Designing a nanobody against PurS

The target is phosphoribosylformylglycinamidine synthase subunit PurS from a Saprospiraceae bacterium.

Target sequence: MKQFLASIDIMPHKELLDPQGKTVARNMDHMDLHGISDVRVGKHIEVKFEAADEKSADKIIHDACQKLLTNVITETYTFQITSA

Starting nanobody, numbered sequentially along the chain: QVQLQESGGGLVQAGGSLRLSCAASGRTSSLYLMGWFRKAPGKEREFVAAIALFGDAIYYADSVKGRFAFSRDNAKNTVYLQMNSLKPEDTAVYYCVAAERYSNDPGDPELYEYWGQGTQVTVSS

Computed backbone of the complex, before any changes:
């Protein structure tokens, strides 16, 4: 079994409302940070795990994202896997 | 880091076919997606197709489904776009693209770190 680290970024779909991002954008203008046209807020998840090989590792992370870590209806995910 | 070289563009009559090739070189083992975008004059860049390098997923824009076929040859680090039943609307510069991260939304041009120089495809009526 080999050790892996997955770095996963999860964002709301671009066409969907992001209330947290809108609140942040308003607060930046209040703090005299001007010229901000949009802010979007997501999650970064790091997963340390074991798998037999790189292909098995990729499948584990695909499955974890689709089944647990994201709501694929409302979010998109990207990831990269490296050897730990 | 990664270099992409397109070939296979040209002039063809409507209803005809072309096969685009893209050869990747450099640190290609880091790639998770490869694909094609196109840019027509007066229009924004448009997603055409992408392939996830793990698993069997191939993605097509609705405008090319059934007419274009995307394939790869991992032994040569090369991907192919077979374009059949070409229409004048397919006229554009076609860019090979690649990304070091997997995404379940491959139509976003911001995902792709690597872009080829482009190859012109012209479809005459």
């Amino acid at each position: 079994m080999k050790q892996f680290l997955a770095s996963i970024d999860i964002m709301p779909h671009k066409e969907l409302l992001d209330p947290q991002g809108k609140t942040v954008a308003r607060n930046m203008d209040h703090m005299d940070l001007h010229g901000i046209s949009d802010v979007r807020v997501g999650k970064h998840i790091e997963v340390k795990f074991e798998a037999a090989d790189e292909k098995s590792a990729d499948k584990i992370i695909h499955d974890a994202c689709q089944k647990l870590l994201t709501n694929v209806i409302t979010e998109t995910y990207t990831f990269q896997i490296t050897s730990a | 880091q990664v270099q992409l070289q397109e070939s296979g563009g040209g002039l063809v009559q409507a209803g005809g076919s072309l096969r685009l090739s893209c050869a990747a070189s450099g640190r290609t083992s880091s790639l998770y997606l490869m694909g094609w975008f196109r840019k027509a004059p007066g229009k924004e860049r448009e997603f055409v197709a992408a392939i996830a390098l793990f698993g069997d997923a191939i993605y097509y824009a609705d405008s090319v489904k059934g007419r274009f076929a995307f394939s790869r040859d991992n032994a040569k680090n090369t991907v192919y776009l077979q374009m059949n039943s070409l229409k004048p609307e397919d006229t554009a510069v076609y860019y090979c693209v690649a990304a070091e991260r997997y995404s379940n939304d491959p139509g976003d041009p911001e995902l792709y770190e690597y872009w080829g120089q482009g190859t012109q495809v012209t479809v005459s009526s």

Every structure and binding outcome here comes from prediction, and nothing has been measured.

Assume Asn104Gly and Asp108Glu are introduced into the binder's CDR3 loop. Is binding predicted to drop?

Result: Yes, it is predicted to drop sharply. In the starting design, the first baseline, Asn104 rests against target Thr76 and Tyr77 and hydrogen bonds to the Tyr77 backbone through both its main chain and its side chain. Binder Asp108 forms a salt bridge with target Lys14. The mutant cannot be placed reliably on the target. Glutamate keeps the charge, while glycine removes a side chain and loosens the loop, so glycine is the likelier cause.

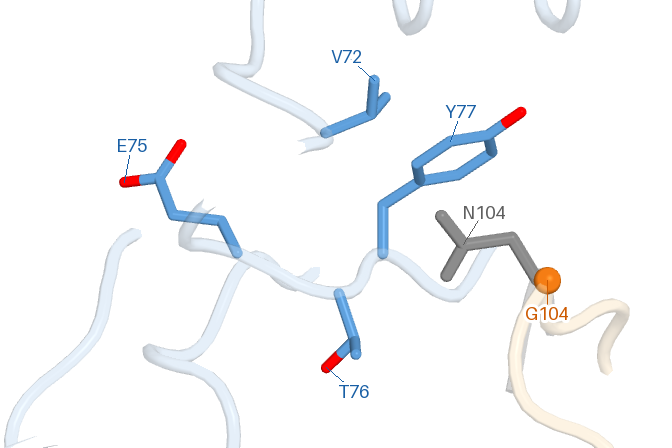
Asn104Gly, laid onto the baseline pose, with the old side chain gray, the new residue orange and target Val72, Glu75, Thr76 and Tyr77 blue. In every panel, a dashed line is a polar contact in that particular model; some don't hold up in repeat predictions, and the text doesn't count them.

What happens to binding when the binder carries Arg101Ser and Leu111Ser in CDR3?

Result: Binding probably deteriorates. Binder Arg101 pairs with target Asp9, hydrogen bonds to Thr78 and the Ser7 backbone, and lies against Phe79. Binder Leu111 only grazes target Thr78. No dependable binding mode emerges for the mutant, perhaps because serine is too short to replace the arginine's contacts.

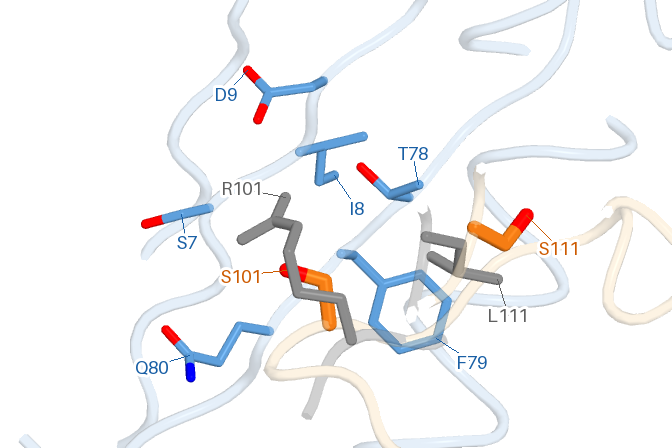
Arg101Ser and Leu111Ser, with target Ser7, Asp9, Thr78 and Phe79.

What happens to binding in the CDR3 mutant with Ser103Tyr, Asn104Val and Asp105Asn?

Result: It likely goes down a long way. The original residues lie along a target strand, with Ser103 meeting its Thr78, Asn104 its Thr76 and Tyr77, and Asp105 its Thr76. The mutant's placement is uncertain. Added bulk at 103, the lost amide at 104 and the lost charge at 105 could each contribute.

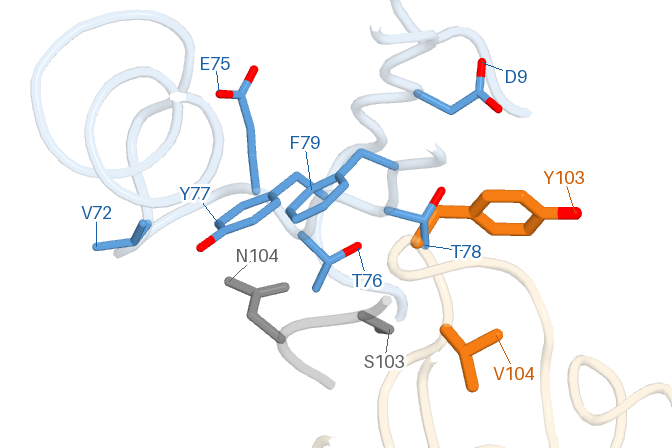
Asn104Val and Ser103Tyr, laid onto the baseline pose, with target Thr76, Tyr77, Thr78 and Phe79.

How would Phe54Trp in CDR2 and Ser103Thr in CDR3 change the interaction with the target?

Result: They likely wouldn't change it, and the baseline stays. Tryptophan leans on target Asp58 as phenylalanine does. Where binder Ser103 touches target Thr78, threonine hydrogen bonds to the target's Tyr77 backbone. Both swaps preserve the character of the side chain, which may be why they are tolerated.

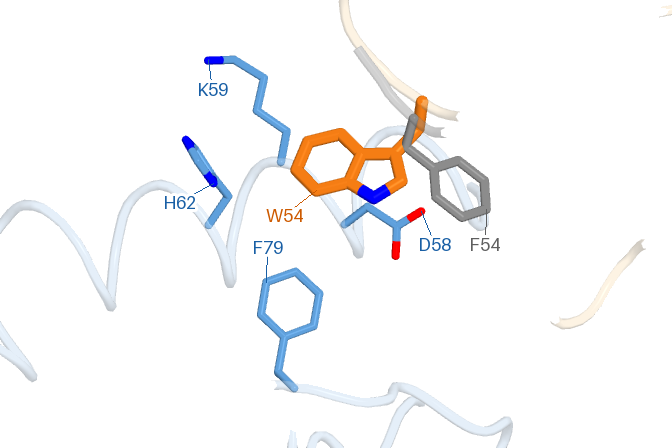
Phe54Trp, with target Asp58, Lys59, His62 and Phe79.

Is the interaction likely to be reinforced by Ser103Arg, Asn104Gln and Asp108Asn?

Result: No, it is likely undermined. The baseline's contacts with target Thr76 through Thr78 and its salt bridge to Lys14 give way to an unsettled arrangement. Arginine may crowd the strand, glutamine carries its amide farther out, and asparagine lacks the charge for a salt bridge.

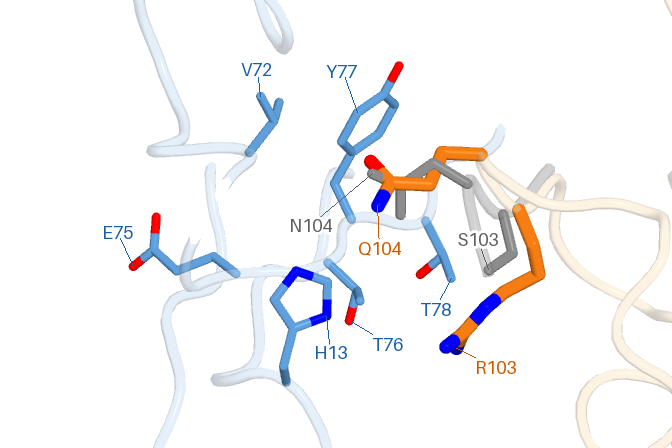
Asn104Gln and Ser103Arg, with target Glu75, Thr76, Tyr77 and Thr78.

Assume Tyr32Arg in CDR1 and Tyr102Arg in CDR3 are introduced. Is binding predicted to drop?

Result: No, it is predicted to rise, and this mutant becomes the baseline. Binder Tyr32 touches target Phe79 and hydrogen bonds to the Ile81 backbone, whereas Arg32 forms a salt bridge with target Glu54. Binder Arg102 gives up the tyrosine's contact with target Tyr77, but still lies against His62 and Phe79, keeps the backbone hydrogen bond with Phe79, and adds a salt bridge to Asp58.

Elsewhere, binder Phe54 gains contact with target Lys55, and binder Ser103 gains a hydrogen bond to target Thr78. Target Glu54 and Asp58 sit a helical turn apart, and long positive side chains appear to suit this acidic patch, although neither swap is tested alone.

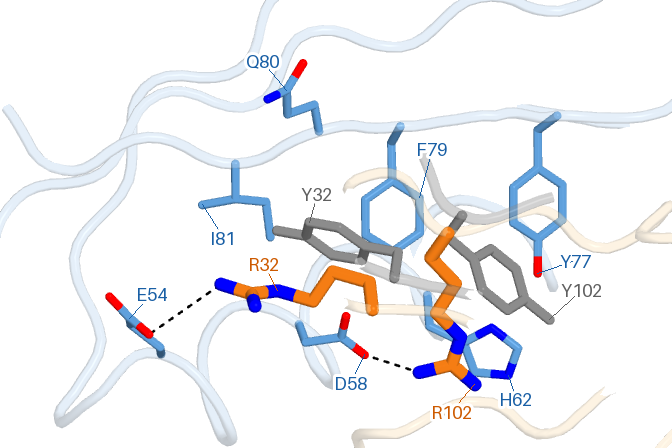
Tyr102Arg and Tyr32Arg, with target Glu54, Asp58, His62 and Phe79.

What happens to binding when the new baseline carries Arg102Thr and Asn104Ile?

Result: Binding probably deteriorates greatly, and no clear complex is predicted. Threonine cannot reproduce the arginine's salt bridge to target Asp58, and isoleucine has no amide to offer the target's Tyr77 backbone. The mutant plausibly loses hold of helix and strand together.

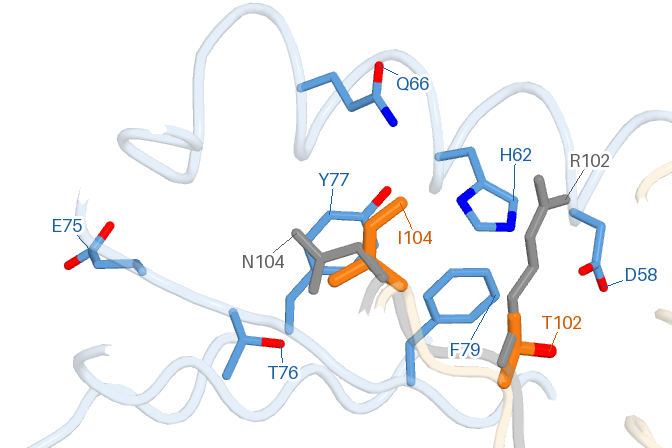
Arg102Thr and Asn104Ile, with target Asp58, His62, Thr76, Tyr77 and Phe79.

What happens to binding in the mutant with Phe54Asp, Glu100Arg and Asp105Tyr?

Result: It likely goes down steeply. In the baseline, Phe54 covers target Glu54, Lys55 and Asp58, CDR3 residue Glu100 brushes target Gln80, and binder Asp105 meets target Thr76. The mutant's contacts cannot be read with confidence. Repulsion between the new aspartate and the acidic helix is a reasonable guess, though the other swaps may matter too.

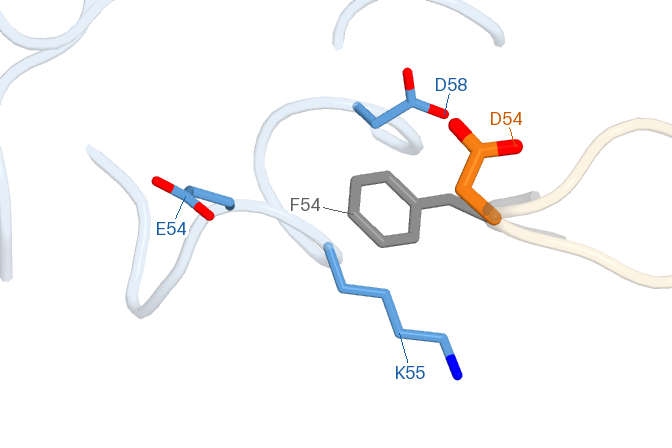
Phe54Asp, with target Glu54, Lys55 and Asp58.

How would Phe54Tyr, Ser103Pro and Asp108Gly change the interaction?

Result: They would be expected to weaken it. Tyrosine still touches target Glu54 and Asp58 but leaves Lys55. Proline lacks serine's hydroxyl and loses the hydrogen bonds to target Thr78 and the Tyr77 backbone, while glycine loses the salt bridge to target Lys14.

The changes spread: binder Arg32, Arg102 and Asp105 lose their respective contacts with target Glu54, His62 and Thr76. New hydrogen bonds from binder Arg32 and Arg101 to the target backbone apparently do not compensate.

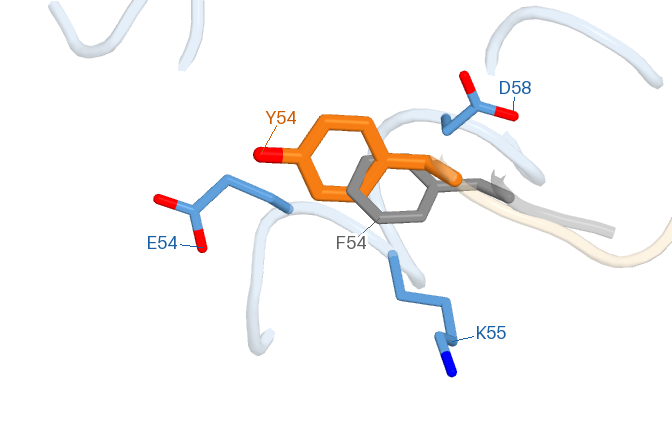
Phe54Tyr, with target Glu54, Lys55 and Asp58.

Is the interaction likely to be reinforced by Arg32Met, Ser103Ala and Asp108Ile?

Result: No, it is likely to be severely undermined. The swaps remove the groups that form salt bridges with target Glu54 and Lys14 and hydrogen bonds with Tyr77 and Thr78. The mutant finds no convincing fit, suggesting that nonpolar side chains are poor substitutes for this set of polar contacts.

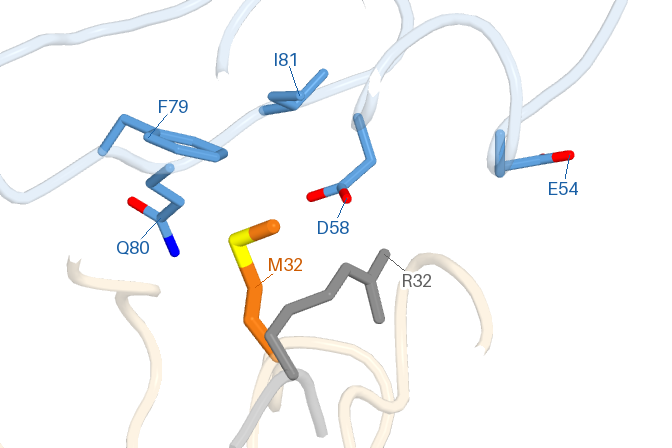
Arg32Met, with target Glu54, Asp58, Phe79 and Ile81.

Assume Glu100Leu and Arg102Val are introduced. Is binding predicted to drop?

Result: Yes, it is predicted to drop. Binder Glu100 hardly reaches target Gln80, whereas binder Arg102 engages target Asp58, His62 and Phe79. The mutant's position is unresolved, but short, uncharged valine at 102 seems the more costly swap.

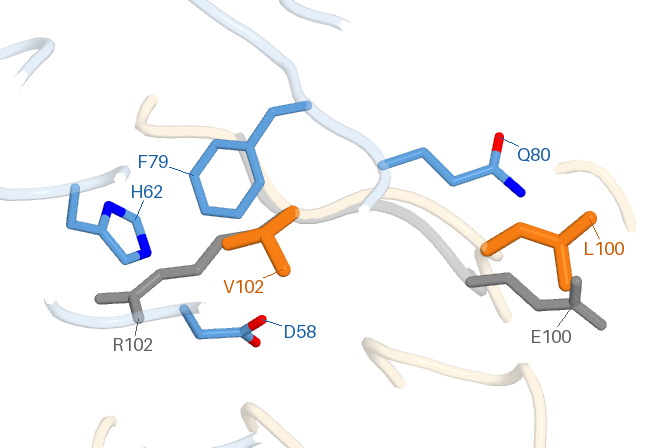
Arg102Val and Glu100Leu, with target Asp58, His62, Phe79 and Gln80.

What happens to binding when the binder carries Gly55Asp in CDR2 and Glu100Lys in CDR3?

Result: Binding probably improves, and both swaps join the baseline. Binder Gly55 has no consistent partner, and aspartate there only skims target His62. Lysine at 100 touches target Gln80 as lightly as glutamate does. Binder Arg101 gains contact with target Phe79, which could reflect a shift in the loop, but the swapped residues' own contacts do not explain the gain.

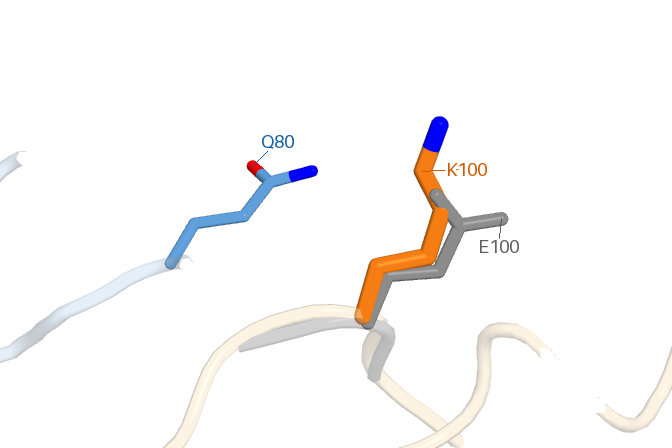
Glu100Lys, with target Gln80.

What happens to binding in the mutant with Phe54Gln and Asn104Val?

Result: It likely goes down sharply. The binder gives up both the ring that covers target Glu54, Lys55 and Asp58 and the amide that bonds to the Tyr77 backbone. There is no trustworthy model of the mutant complex, and either loss could be responsible.

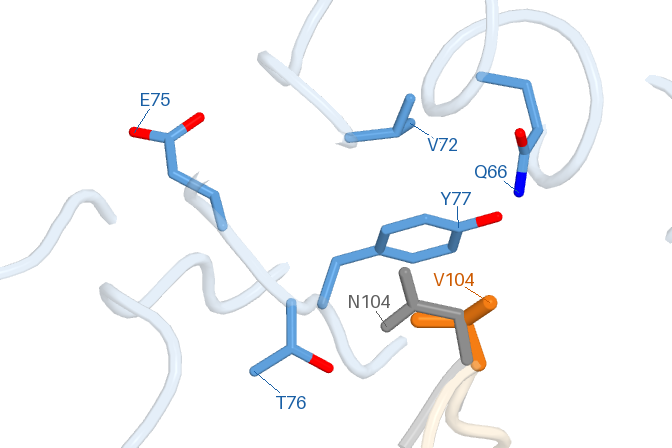
Asn104Val, with target Gln66, Val72, Glu75, Thr76 and Tyr77.

How would Asn104Val and Asp108Gln change the interaction?

Result: They would probably weaken it. Valine still rests against target Thr76 and Tyr77 and keeps the main-chain hydrogen bond, but the side-chain bond to the Tyr77 backbone disappears. Glutamine at 108 reduces the salt bridge with target Lys14 to a faint touch. This fits a role for the Asn104 amide without isolating it.

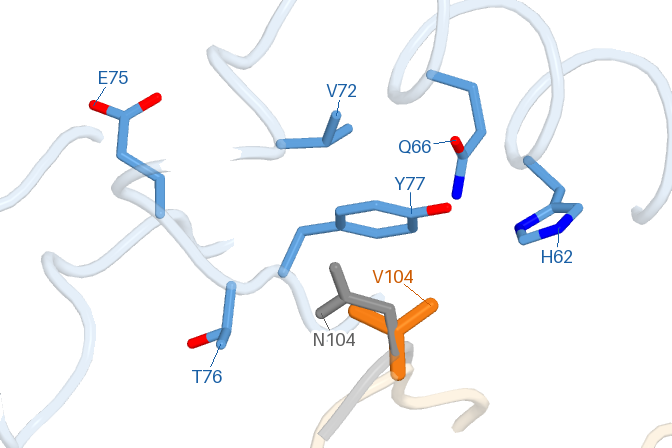
Asn104Val, with target His62, Gln66, Thr76 and Tyr77.

Is the interaction likely to be reinforced by Phe54Glu and Asn104Arg?

Result: No, it is likely to be heavily undermined, and the mutant has no well-defined place on the target. Glutamate replaces a ring beside target Glu54 and Asp58, where it may be repelled. Arginine may be too long for the asparagine's spot against target Thr76 and Tyr77.

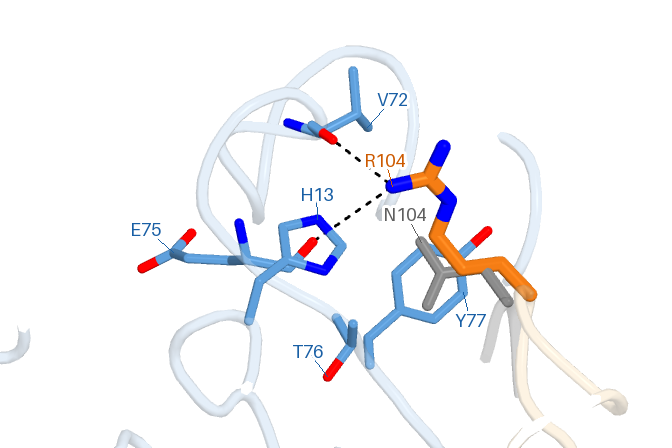
Asn104Arg, with target His13, Glu75, Thr76 and Tyr77.

Assume Leu33Gln in CDR1 is introduced with Arg101Lys and Glu110Asn in CDR3. Is binding predicted to drop?

Result: No, it is predicted to rise, and all three swaps enter the baseline. Binder positions 33 and 110 make no lasting target contact before or after. Lys101 keeps the arginine's contacts with target Thr78 and Gln80 but leaves Phe79, and binder Asp108 loses its salt bridge with target Lys14. These contacts do not account for the improvement, though they suggest that this salt bridge is dispensable.

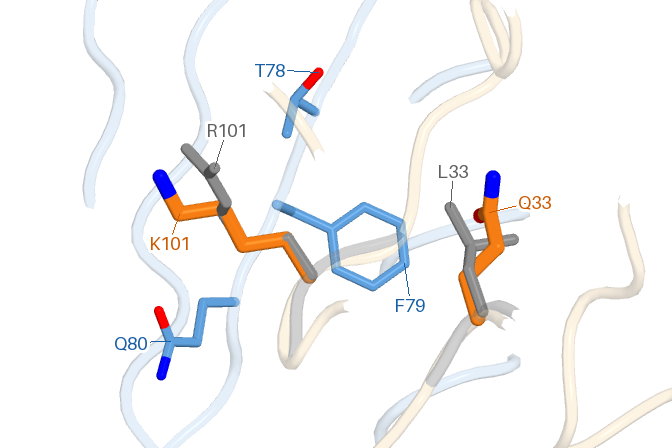
Arg101Lys and Leu33Gln, with target Thr78, Phe79 and Gln80.

What happens to binding when the binder carries Phe54Leu and Asn104His?

Result: Binding probably deteriorates a great deal. Leucine retains target Asp58 but no longer reaches Glu54 or Lys55. Histidine stays against target Tyr77 with the main-chain hydrogen bond intact, but loses the side-chain bond and the contact with Thr76. Binder Asp55 also comes close to the like-charged target Asp58, and binder Arg102 loses a hydrogen bond to target His62. Backbone pairing alone seems insufficient to preserve the fit.

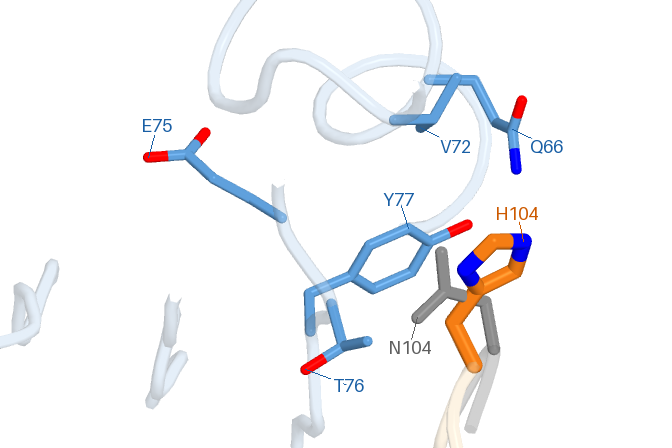
Asn104His, with target Val72, Glu75, Thr76 and Tyr77.

What happens to binding in the mutant with Phe54Tyr and Arg102His?

Result: It likely goes down by a wide margin. Histidine keeps the contact and backbone bond with target Phe79 but loses His62 and the salt bridge to Asp58. Tyrosine leaves target Glu54, Lys55 and Asp58 to touch and hydrogen bond with His62. Binder Arg32 picks up a salt bridge to target Asp58, while binder Asn104 slips off target Thr76. Shorter and mostly neutral, histidine is plausibly a poor stand-in for arginine, though the tyrosine may share the blame.

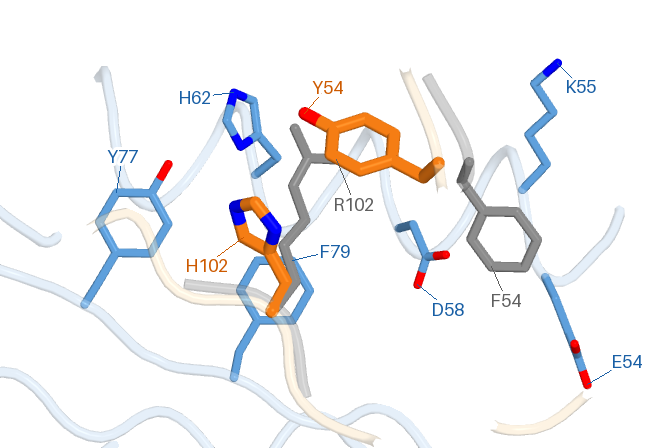
Arg102His and Phe54Tyr, with target Glu54, Lys55, Asp58, His62 and Phe79.

The best design overall carries Tyr32Arg, Leu33Gln, Gly55Asp, Glu100Lys, Arg101Lys, Tyr102Arg and Glu110Asn. It is predicted to bind far better than the starting nanobody, and its interface is modelled with confidence.

Final sequence: QVQLQESGGGLVQAGGSLRLSCAASGRTSSLRQMGWFRKAPGKEREFVAAIALFDDAIYYADSVKGRFAFSRDNAKNTVYLQMNSLKPEDTAVYYCVAAKKRSNDPGDPNLYEYWGQGTQVTVSS

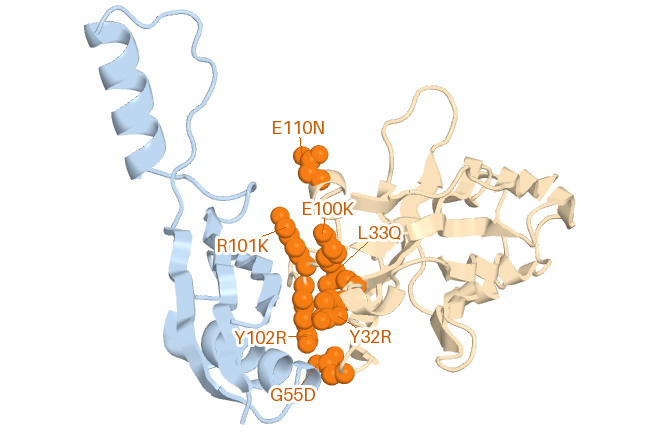
The whole final complex, with the target pale blue, the binder pale orange and the side chains that differ from the start as orange spheres.

The predictions favor a binder that holds both the target's helix from Glu54 to His62 and its strand from Thr76 to Gln80. Toward the helix, they favor arginines at binder positions 32 and 102, pairing with target Glu54 and Asp58. Arg102 also ties helix to strand through its backbone bond with target Phe79. Binder position 54 suits phenylalanine, with tryptophan tolerated in the starting design. Every mutant with an acid, glutamine, leucine or tyrosine there fares worse, always alongside other swaps.

Along the strand, the predictions favor a long positive side chain at binder position 101, a small hydroxyl-bearing one at 103, asparagine at 104 and the original aspartate at 105. Every mutant that replaces Asn104 is predicted to bind less well, although none changes it alone. The binder's Gln33, Asp55, Lys100 and Asn110 come with improved mutants, but their individual roles are unclear. The changes to avoid appear to be shortening Arg102, placing an acid at binder position 54, and stripping the hydrogen-bonding groups from 103 and 104.